User: The target is an antibiotic biosynthesis monooxygenase from an unclassified Mesorhizobium: MTQSPAKITAILTPHPGKAADLEALLVAMAPHCRAEPGNLRWDVWRNQANPECYILDELYRDRDAVEAHRGTPHYQDYLARIPSLADRSAFVLEAVSVS

The starting nanobody is: QVQLVESGGGLVQAGGSLRLSCAASGRTSNIVIMGWYRQAPGKQRELVAAISRGDETDYGDFVKGRFTISRGNAKNTVYLQMNSLSVEDTAVYYCAAIDERARYFDSADDDSYAYWGQGTQVTVSS

Computed backbone of the complex, before any changes:
């Protein structure tokens, strides 16, 4: 029984001139992430005040689902591509108050 | 699966302006980037401008603020406004699009683009 969902938030700040390429990668990646059996949410948001910051809202059934995600070809490709496109910060989060 | 049709090319005097259009049809929901490339005789194709679904843009270095890519109200149409044209801008201009299934997403690498139009000639006279 794995009843503790795993929440990840990633913040991606595109390098100069790379915002369009970053967005294309994230948009193309989203359907593959959402098709993973343990994925509950994988959404791409952009900061309204600053279009050069993208935020990934990720939720997985449990920690095993996160490990499965990290083993996928689309995650490996994303990891290989991101350094040339953006500065990335990822946070593994615990709930304080969620609905 | 995606068809791209350019229009708006022609002859223009140096210092003048021209506006190109590209209409996409077919399975356009798969497009993540639309863009313009150009090829002058004897030269390799080069990026002019690209625009993402979210209207993020990229430009070739030679553009230097003279050209602007934009998306039309119908979202499947992109425009290239070309100002301050010089004879060096004479080329065939191609509309192109990157499919979400591409191996990689680099708007400045023409190998990223799965779909290409037939091209429209722009000739700048001195």
């Amino acid at each position: 029984m794995t009843q503790s969902p795993a929440k990840i938030t990633a913040i991606l700040t595109p390098h100069p001139g790379k915002a369009a390429d970053l967005e294309a990668l994230l948009v193309a990646m989203a359907p593959h992430c959402r098709a993973e059996p343990g994925n509950l949410r994988w959404d791409v948001w952009r900061n309204q005040a600053n279009p050069e910051c993208y935020i990934l809202d990720e939720l997985y059934r449990d920690r095993d689902a996160v490990e499965a995600h990290r083993g996928t070809p689309h995650y490996q490709d994303y990891l290989a591509r991101i350094p040339s496109l953006a500065d990335r910060s990822a946070f593994v989060l615990e709930a304080v108050s969620v609905s | 699966q995606v068809q791209l049709v350019e229009s708006g090319g022609g002859l223009v005097q140096a210092g003048g302006s021209l506006r190109l259009s590209c209409a996409a049809s077919g399975r356009t929901s798969n497009i993540v980037i639309m863009g313009w490339y150009r090829q002058a005789p004897g030269k390799q194709r080069e990026l002019v401008a690209a625009i993402s679904r979210g209207d993020e843009t990229d430009y070739g270095d030679f553009v230097k603020g003279r050209f602007t890519i934009s998306r039309g109200n119908a979202k499947n149409t992109v425009y290239l406004q070309m100002n301050s044209l010089s004879v060096e801008d004479t080329a065939v201009y191609y509309c192109a699009a990157i499919d979400e299934r591409a191996r990689y997403f680099d708007s400045a690498d023409d190998d990223s683009y799965a779909y290409w139009g037939q091209g429209t000639q722009v000739t700048v006279s001195s």

How does it sit?

Model: All structures and binding outcomes here are computed, not measured. Numbering runs sequentially along each chain. The binder's V32 and I33 (CDR1) and F105 (CDR3) cover a helical patch formed by target A20, A24, L25 and A28. CDR2 hydrogen-bonds to target E23, R46 and Y54, and CDR3 to target D21.

User: The first trial changes binder G to D at position 54, F to Y at 105 and S to A at 107. What happens?

Model: G54's backbone bonds to target E23 and R46, F105 covers the helix, and S107 bonds to target D21. Predicted affinity decreases sharply. No reliable pose emerges, and no single substitution can be blamed.

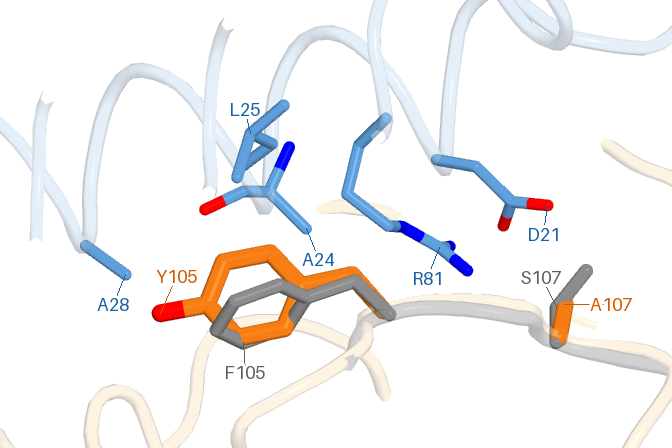
F to Y at 105 and S to A at 107, overlaid on the earlier pose (old side chains gray, new orange), near target D21 and L25 (blue). These views use one predicted model apiece and draw its polar contacts as dashes; the text counts only contacts that most of the models share.

User: What about D to G at 55 and Y to S at 104?

Model: D55 in CDR2 has no steady partner; Y104 in CDR3 rests against target R81. The variant greatly underperforms in silico and cannot be placed confidently. A looser loop or lost packing could contribute.

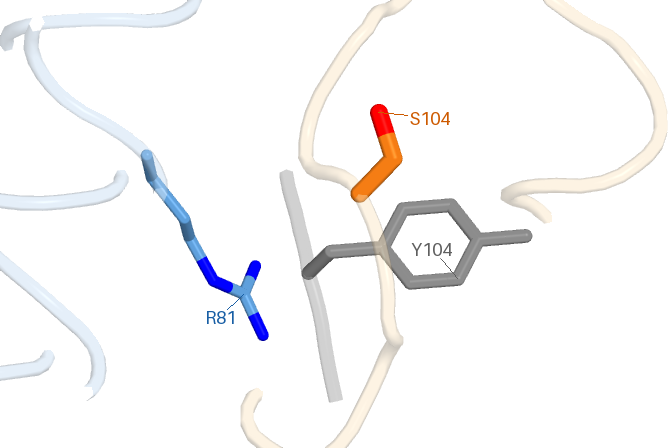
Y to S at 104, beside target R81.

User: And E to S at 56 with S to A at 112?

Model: E56 in CDR2 touches target A19, A20 and Y54 and salt-bridges target R46; S112 in CDR3 has no lasting contact. Predicted affinity increases, making this the incumbent, the design to beat. S56 hydrogen-bonds to target E23, R46 and Y54, while A112 stays free. Binder S52 and D58 gain contacts as R53 and E100 lose theirs. A small neutral hydroxyl plausibly suits the target's acidic E23 better than another carboxylate.

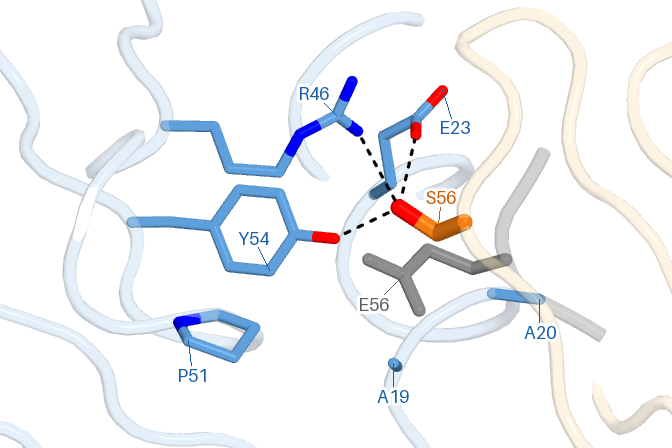
E to S at 56, among target E23, R46 and Y54.

User: R to S at 53, E to I at 100 and D to N at 106?

Model: R53 in CDR2 grazes target E23. In CDR3, E100 is now unengaged, and D106 salt-bridges target K18 but sits near target D21. This is a better predicted binder and becomes the incumbent. I100 packs against target V27 and A28, while S53 and N106 make only light contact. Added hydrophobic packing and reduced repulsion may outweigh the lost bridge and some lost CDR2 contacts.

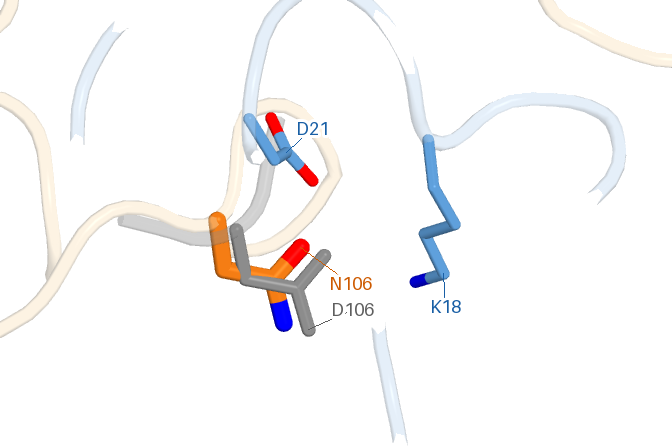
D to N at 106, near target K18 and D21.

User: S to K at 53, R to E at 103 and Y to L at 104?

Model: S53 brushes target E23 and V27; R103's backbone bonds to target R81, which Y104 skims. Predicted affinity is lower than the incumbent's. K53 adds a backbone bond to target E23 and the CDR3 contacts persist, so contacts don't explain the decline.

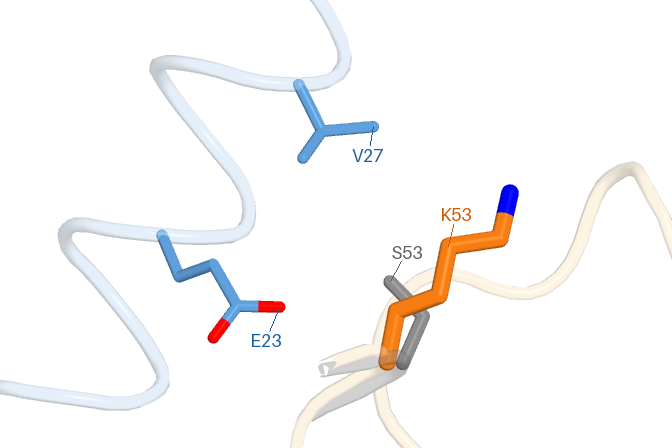
S to K at 53, beside target E23 and V27.

User: How about G to K at 54 and F to K at 105?

Model: G54 bonds to target E23 and R46; F105 lies on target A24, L25 and A28. This is a far poorer predicted binder, without a dependable pose. Lysine may strain the CDR2 turn or bring charge onto a nonpolar patch.

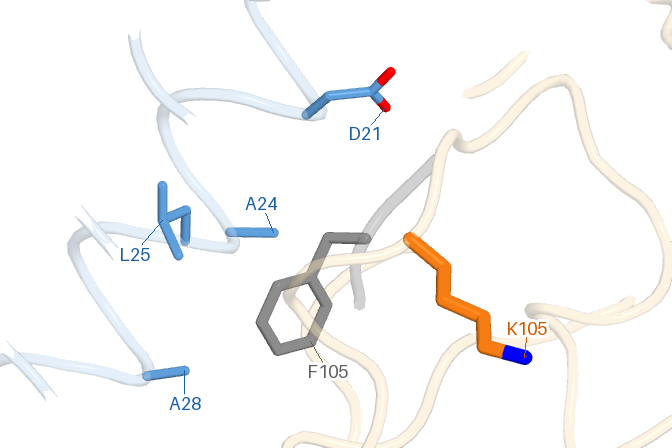
F to K at 105, overlaid on the earlier pose near target A24, L25 and A28.

User: S to Y at 53 with F to R at 105?

Model: S53 only skims the target helix, whereas F105 sits firmly on it. Predicted affinity decreases steeply, and placement is uncertain. Arginine is large, but its charge probably makes it a poor replacement for a hydrophobic ring.

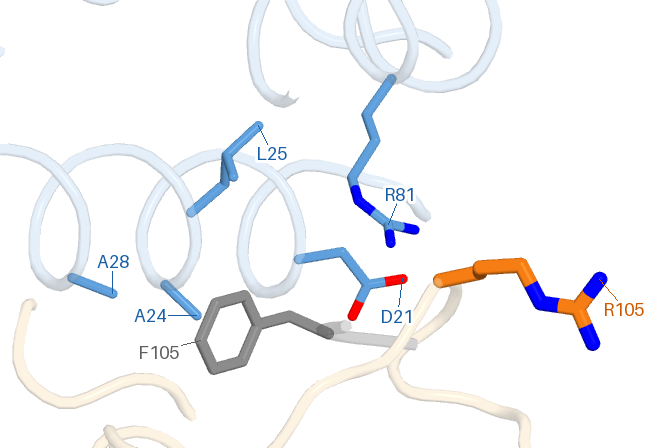
F to R at 105, overlaid on the earlier pose near target L25 and R81.

User: S to R at 56, Y to N at 104 and F to G at 105?

Model: S56 bonds to target E23, R46 and Y54, Y104 grazes target R81, and F105 covers the helix. The variant underperforms badly in silico, with no trustworthy pose. Glycine removes the ring, and arginine may crowd serine's polar site.

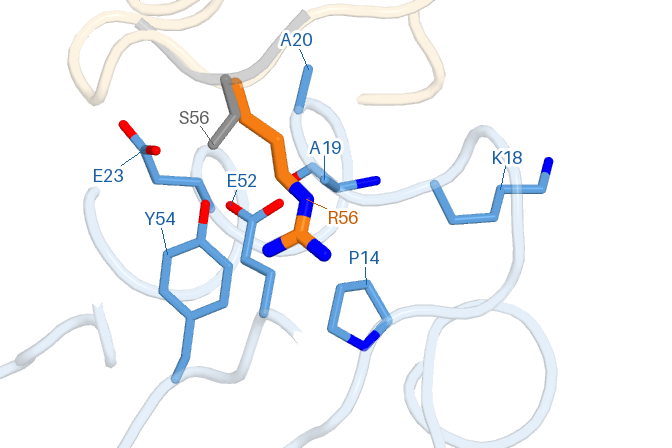
S to R at 56, overlaid on the earlier pose near target A19, E23 and Y54.

User: What do D to E at 55 and N to H at 106 do?

Model: D55 lightly touches target E23 and R46, and N106 target K18 and D21. Predicted affinity is much lower. E55 keeps its light contacts and H106 brushes only target D21, too small a change to explain the drop.

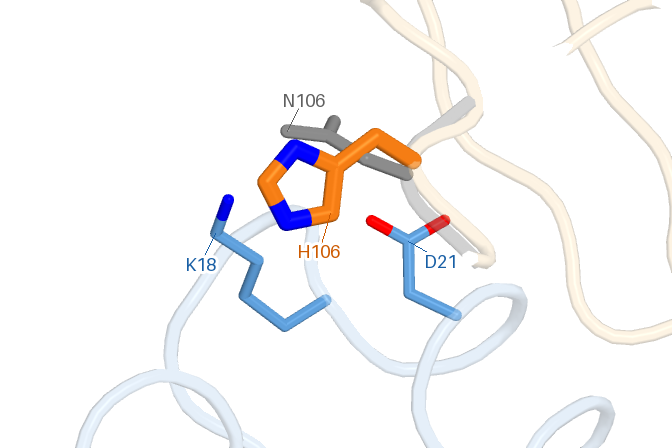
N to H at 106, near target K18 and D21.

User: S to G at 56 and F to Y at 105?

Model: S56 bonds to target E23, R46 and Y54; F105 covers target A24, L25 and A28. The pair yields a much poorer predicted binder. G56 makes only a backbone bond to target E23, though binder D55 and D58 gain bonds. Y105 keeps the packing. Losing serine's hydroxyl, burying tyrosine's, or both may be costly.

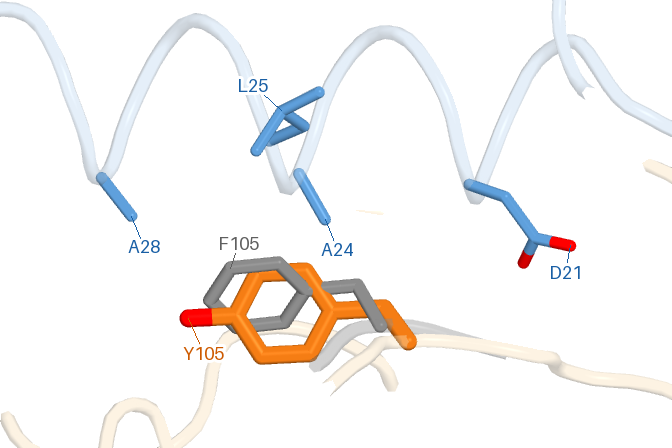
F to Y at 105, against target A24, L25 and A28.

User: I to E at 100 and N to D at 106?

Model: I100 rests on target V27 and A28, and N106 grazes target K18 and D21. Predicted affinity decreases. E100 loses the packing, while D106 regains both its salt bridge and its acidic neighbor. Since S53 stays, this reversal suggests that I100, N106 or both contributed to the earlier gain.

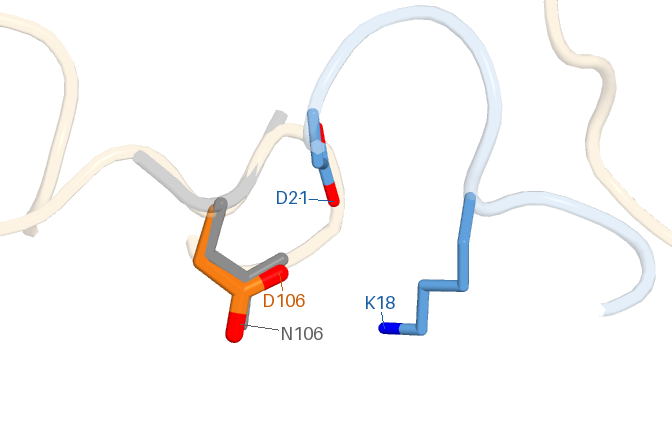
N to D at 106, near target K18 and D21.

User: S to G at 56 and F to Y at 105 again, plus A to S at 112?

Model: S56 holds its polar network, F105 covers the helix, and A112 is unengaged. Predicted affinity is far lower than the incumbent's. Again G56 bonds only through its backbone and Y105 still packs. S112 finds no steady partner and apparently cannot compensate.

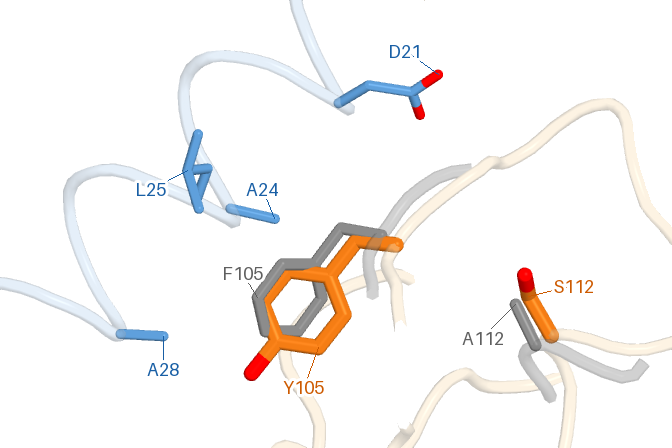
F to Y at 105 and A to S at 112, with target A24, L25 and A28.

User: G to A at 54 with F to Y at 105?

Model: G54's backbone engages target E23 and R46, and F105 the nonpolar patch. This design heavily underperforms in silico and lacks a convincing pose. The turn may need backbone angles that favor glycine, but tyrosine is also suspect.

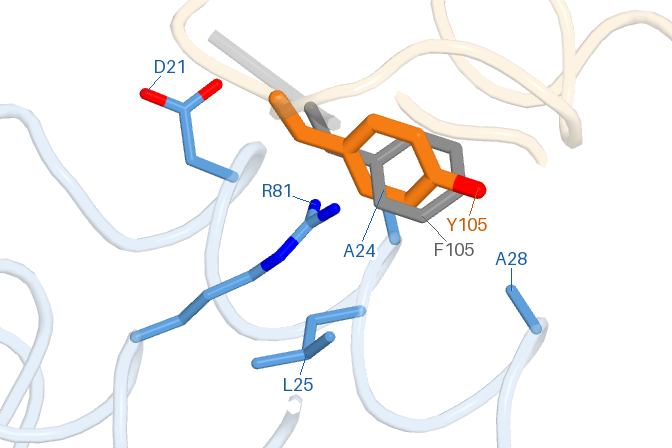
F to Y at 105, near target A24, L25 and A28.

User: S to G at 53, S to R at 56 and F to Y at 105?

Model: S53 brushes the helix, S56 bonds to target E23, R46 and Y54, and F105 covers the patch. Predicted affinity decreases greatly, leaving the pose unresolved. Arginine could be crowded or repelled by target R46, though its effect isn't isolated.

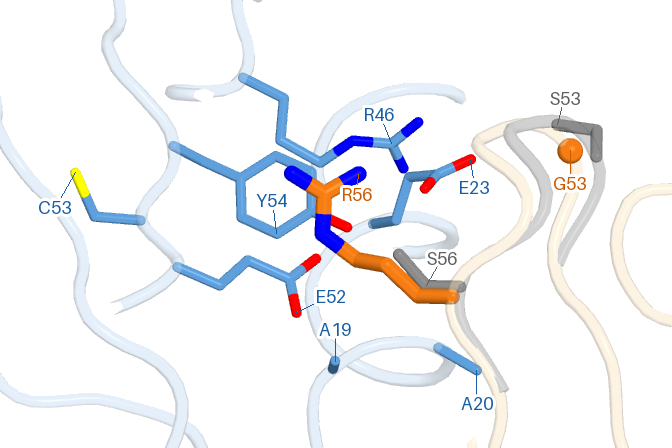
S to R at 56 and S to G at 53, overlaid on the earlier pose near target E23 and R46.

User: S to T at 53 and F to Q at 105?

Model: S53 skims target E23 and V27; F105 spans target A24, L25 and A28. The result is a far poorer predicted binder. T53 bonds to target E23 and Q105 to target R81, but Q105 packs against only target A24. New hydrogen bonds seemingly cannot replace the ring's coverage.

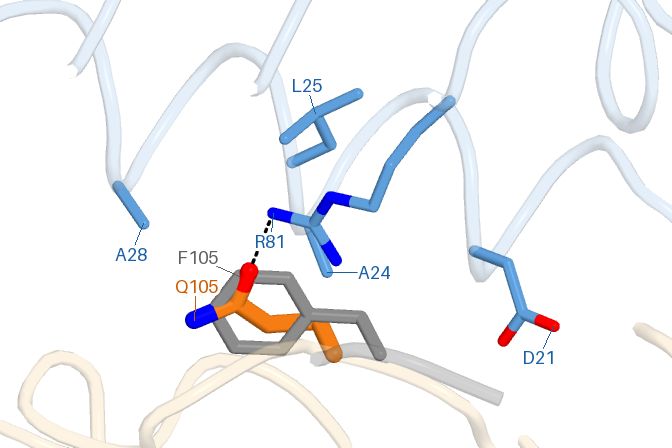
F to Q at 105, near target A24 and R81.

User: S to F at 29 and D to E at 110?

Model: Neither S29 in CDR1 nor D110 in CDR3 steadily touches the target. The variant outperforms the incumbent in silico and replaces it. The new residues are equally unengaged, so contacts leave the gain unexplained.

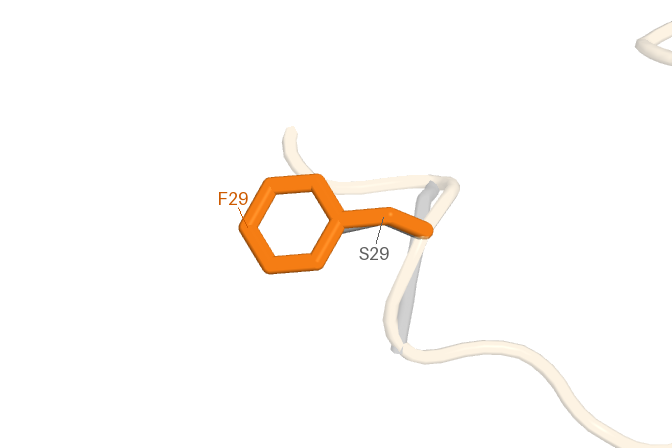
S to F at 29, with no target residue close enough to draw.

User: I to F at 100 and N to D at 106?

Model: I100 now rests on target A28, and N106 brushes target K18 and D21. Predicted affinity is much lower. F100 still meets target A28, D106 bridges to target K18 beside D21, and binder I33 leaves target A20. Repulsion may again contribute, perhaps compounded by the ring's bulk.

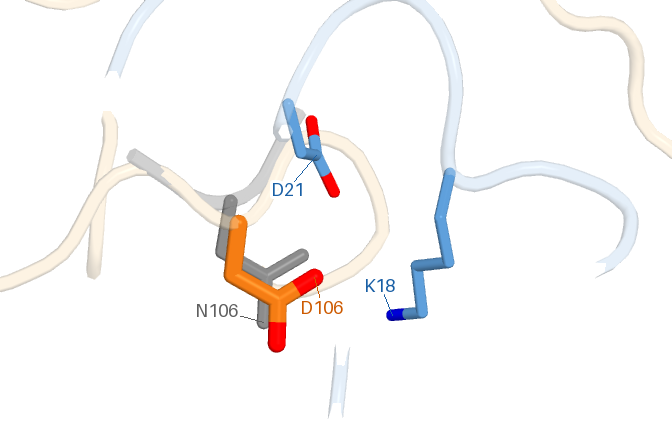
N to D at 106, beside target K18 and D21.

User: S to E at 56 and Y to V at 104?

Model: S56 bonds to target E23, R46 and Y54, while Y104 grazes target R81. Predicted affinity decreases sharply, with no reliable placement. Glutamate may repel target E23, but the starting design accommodates it, so valine or the changed context probably matters too.

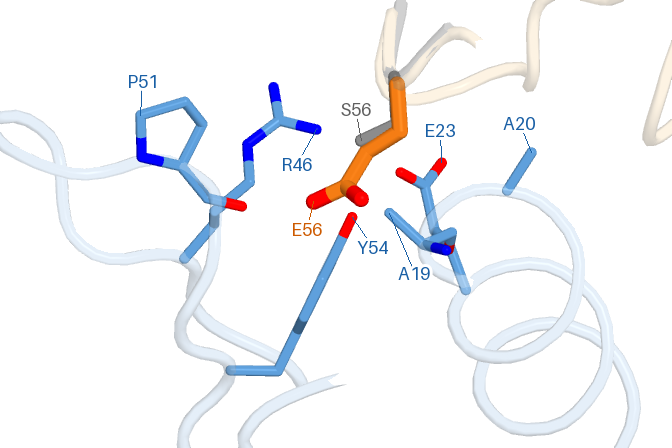
S to E at 56, overlaid on the earlier pose near target E23, R46 and Y54.

User: Which design leads overall?

Model: The incumbent, carrying F29, S53, S56, I100, N106, E110 and A112, is a far better predicted binder than the start, with a moderately confident interface: QVQLVESGGGLVQAGGSLRLSCAASGRTFNIVIMGWYRQAPGKQRELVAAISSGDSTDYGDFVKGRFTISRGNAKNTVYLQMNSLSVEDTAVYYCAAIDIRARYFNSADEDAYAYWGQGTQVTVSS

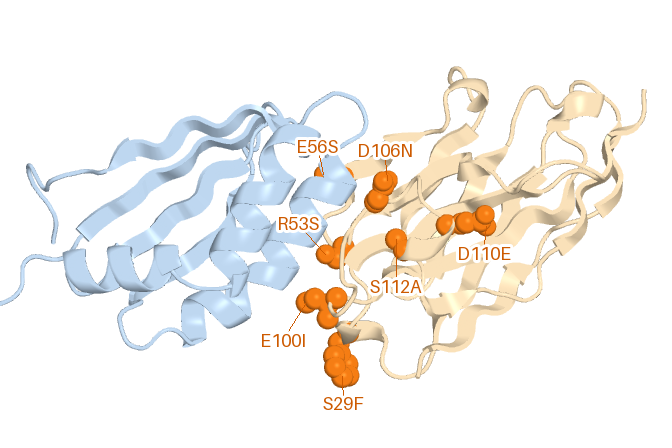
The final complex, target pale blue and binder pale orange, with side chains that differ from the start as orange spheres.

User: What does this target want from a binder?

Model: The predictions favor nonpolar cover for its alanine-rich helix, from binder V32, I33, I100 and F105. Around target E23, R46 and Y54, they favor small hydrogen-bonding residues: binder S52, S56 and, through its backbone, G54. Binder D58, R103 and S107 add bonds to target A20, R81 and D21 respectively, and neutral asparagine appears to suit 106.

They disfavor acids at binder 56, 100 and 106, even where a salt bridge forms, along with arginine or glycine at 56 and histidine at 106. Every variant replacing binder G54, Y104 or F105 has lower predicted affinity. Because substitutions always come in groups, each preference is an inference, but the predictions favor keeping that glycine and both rings.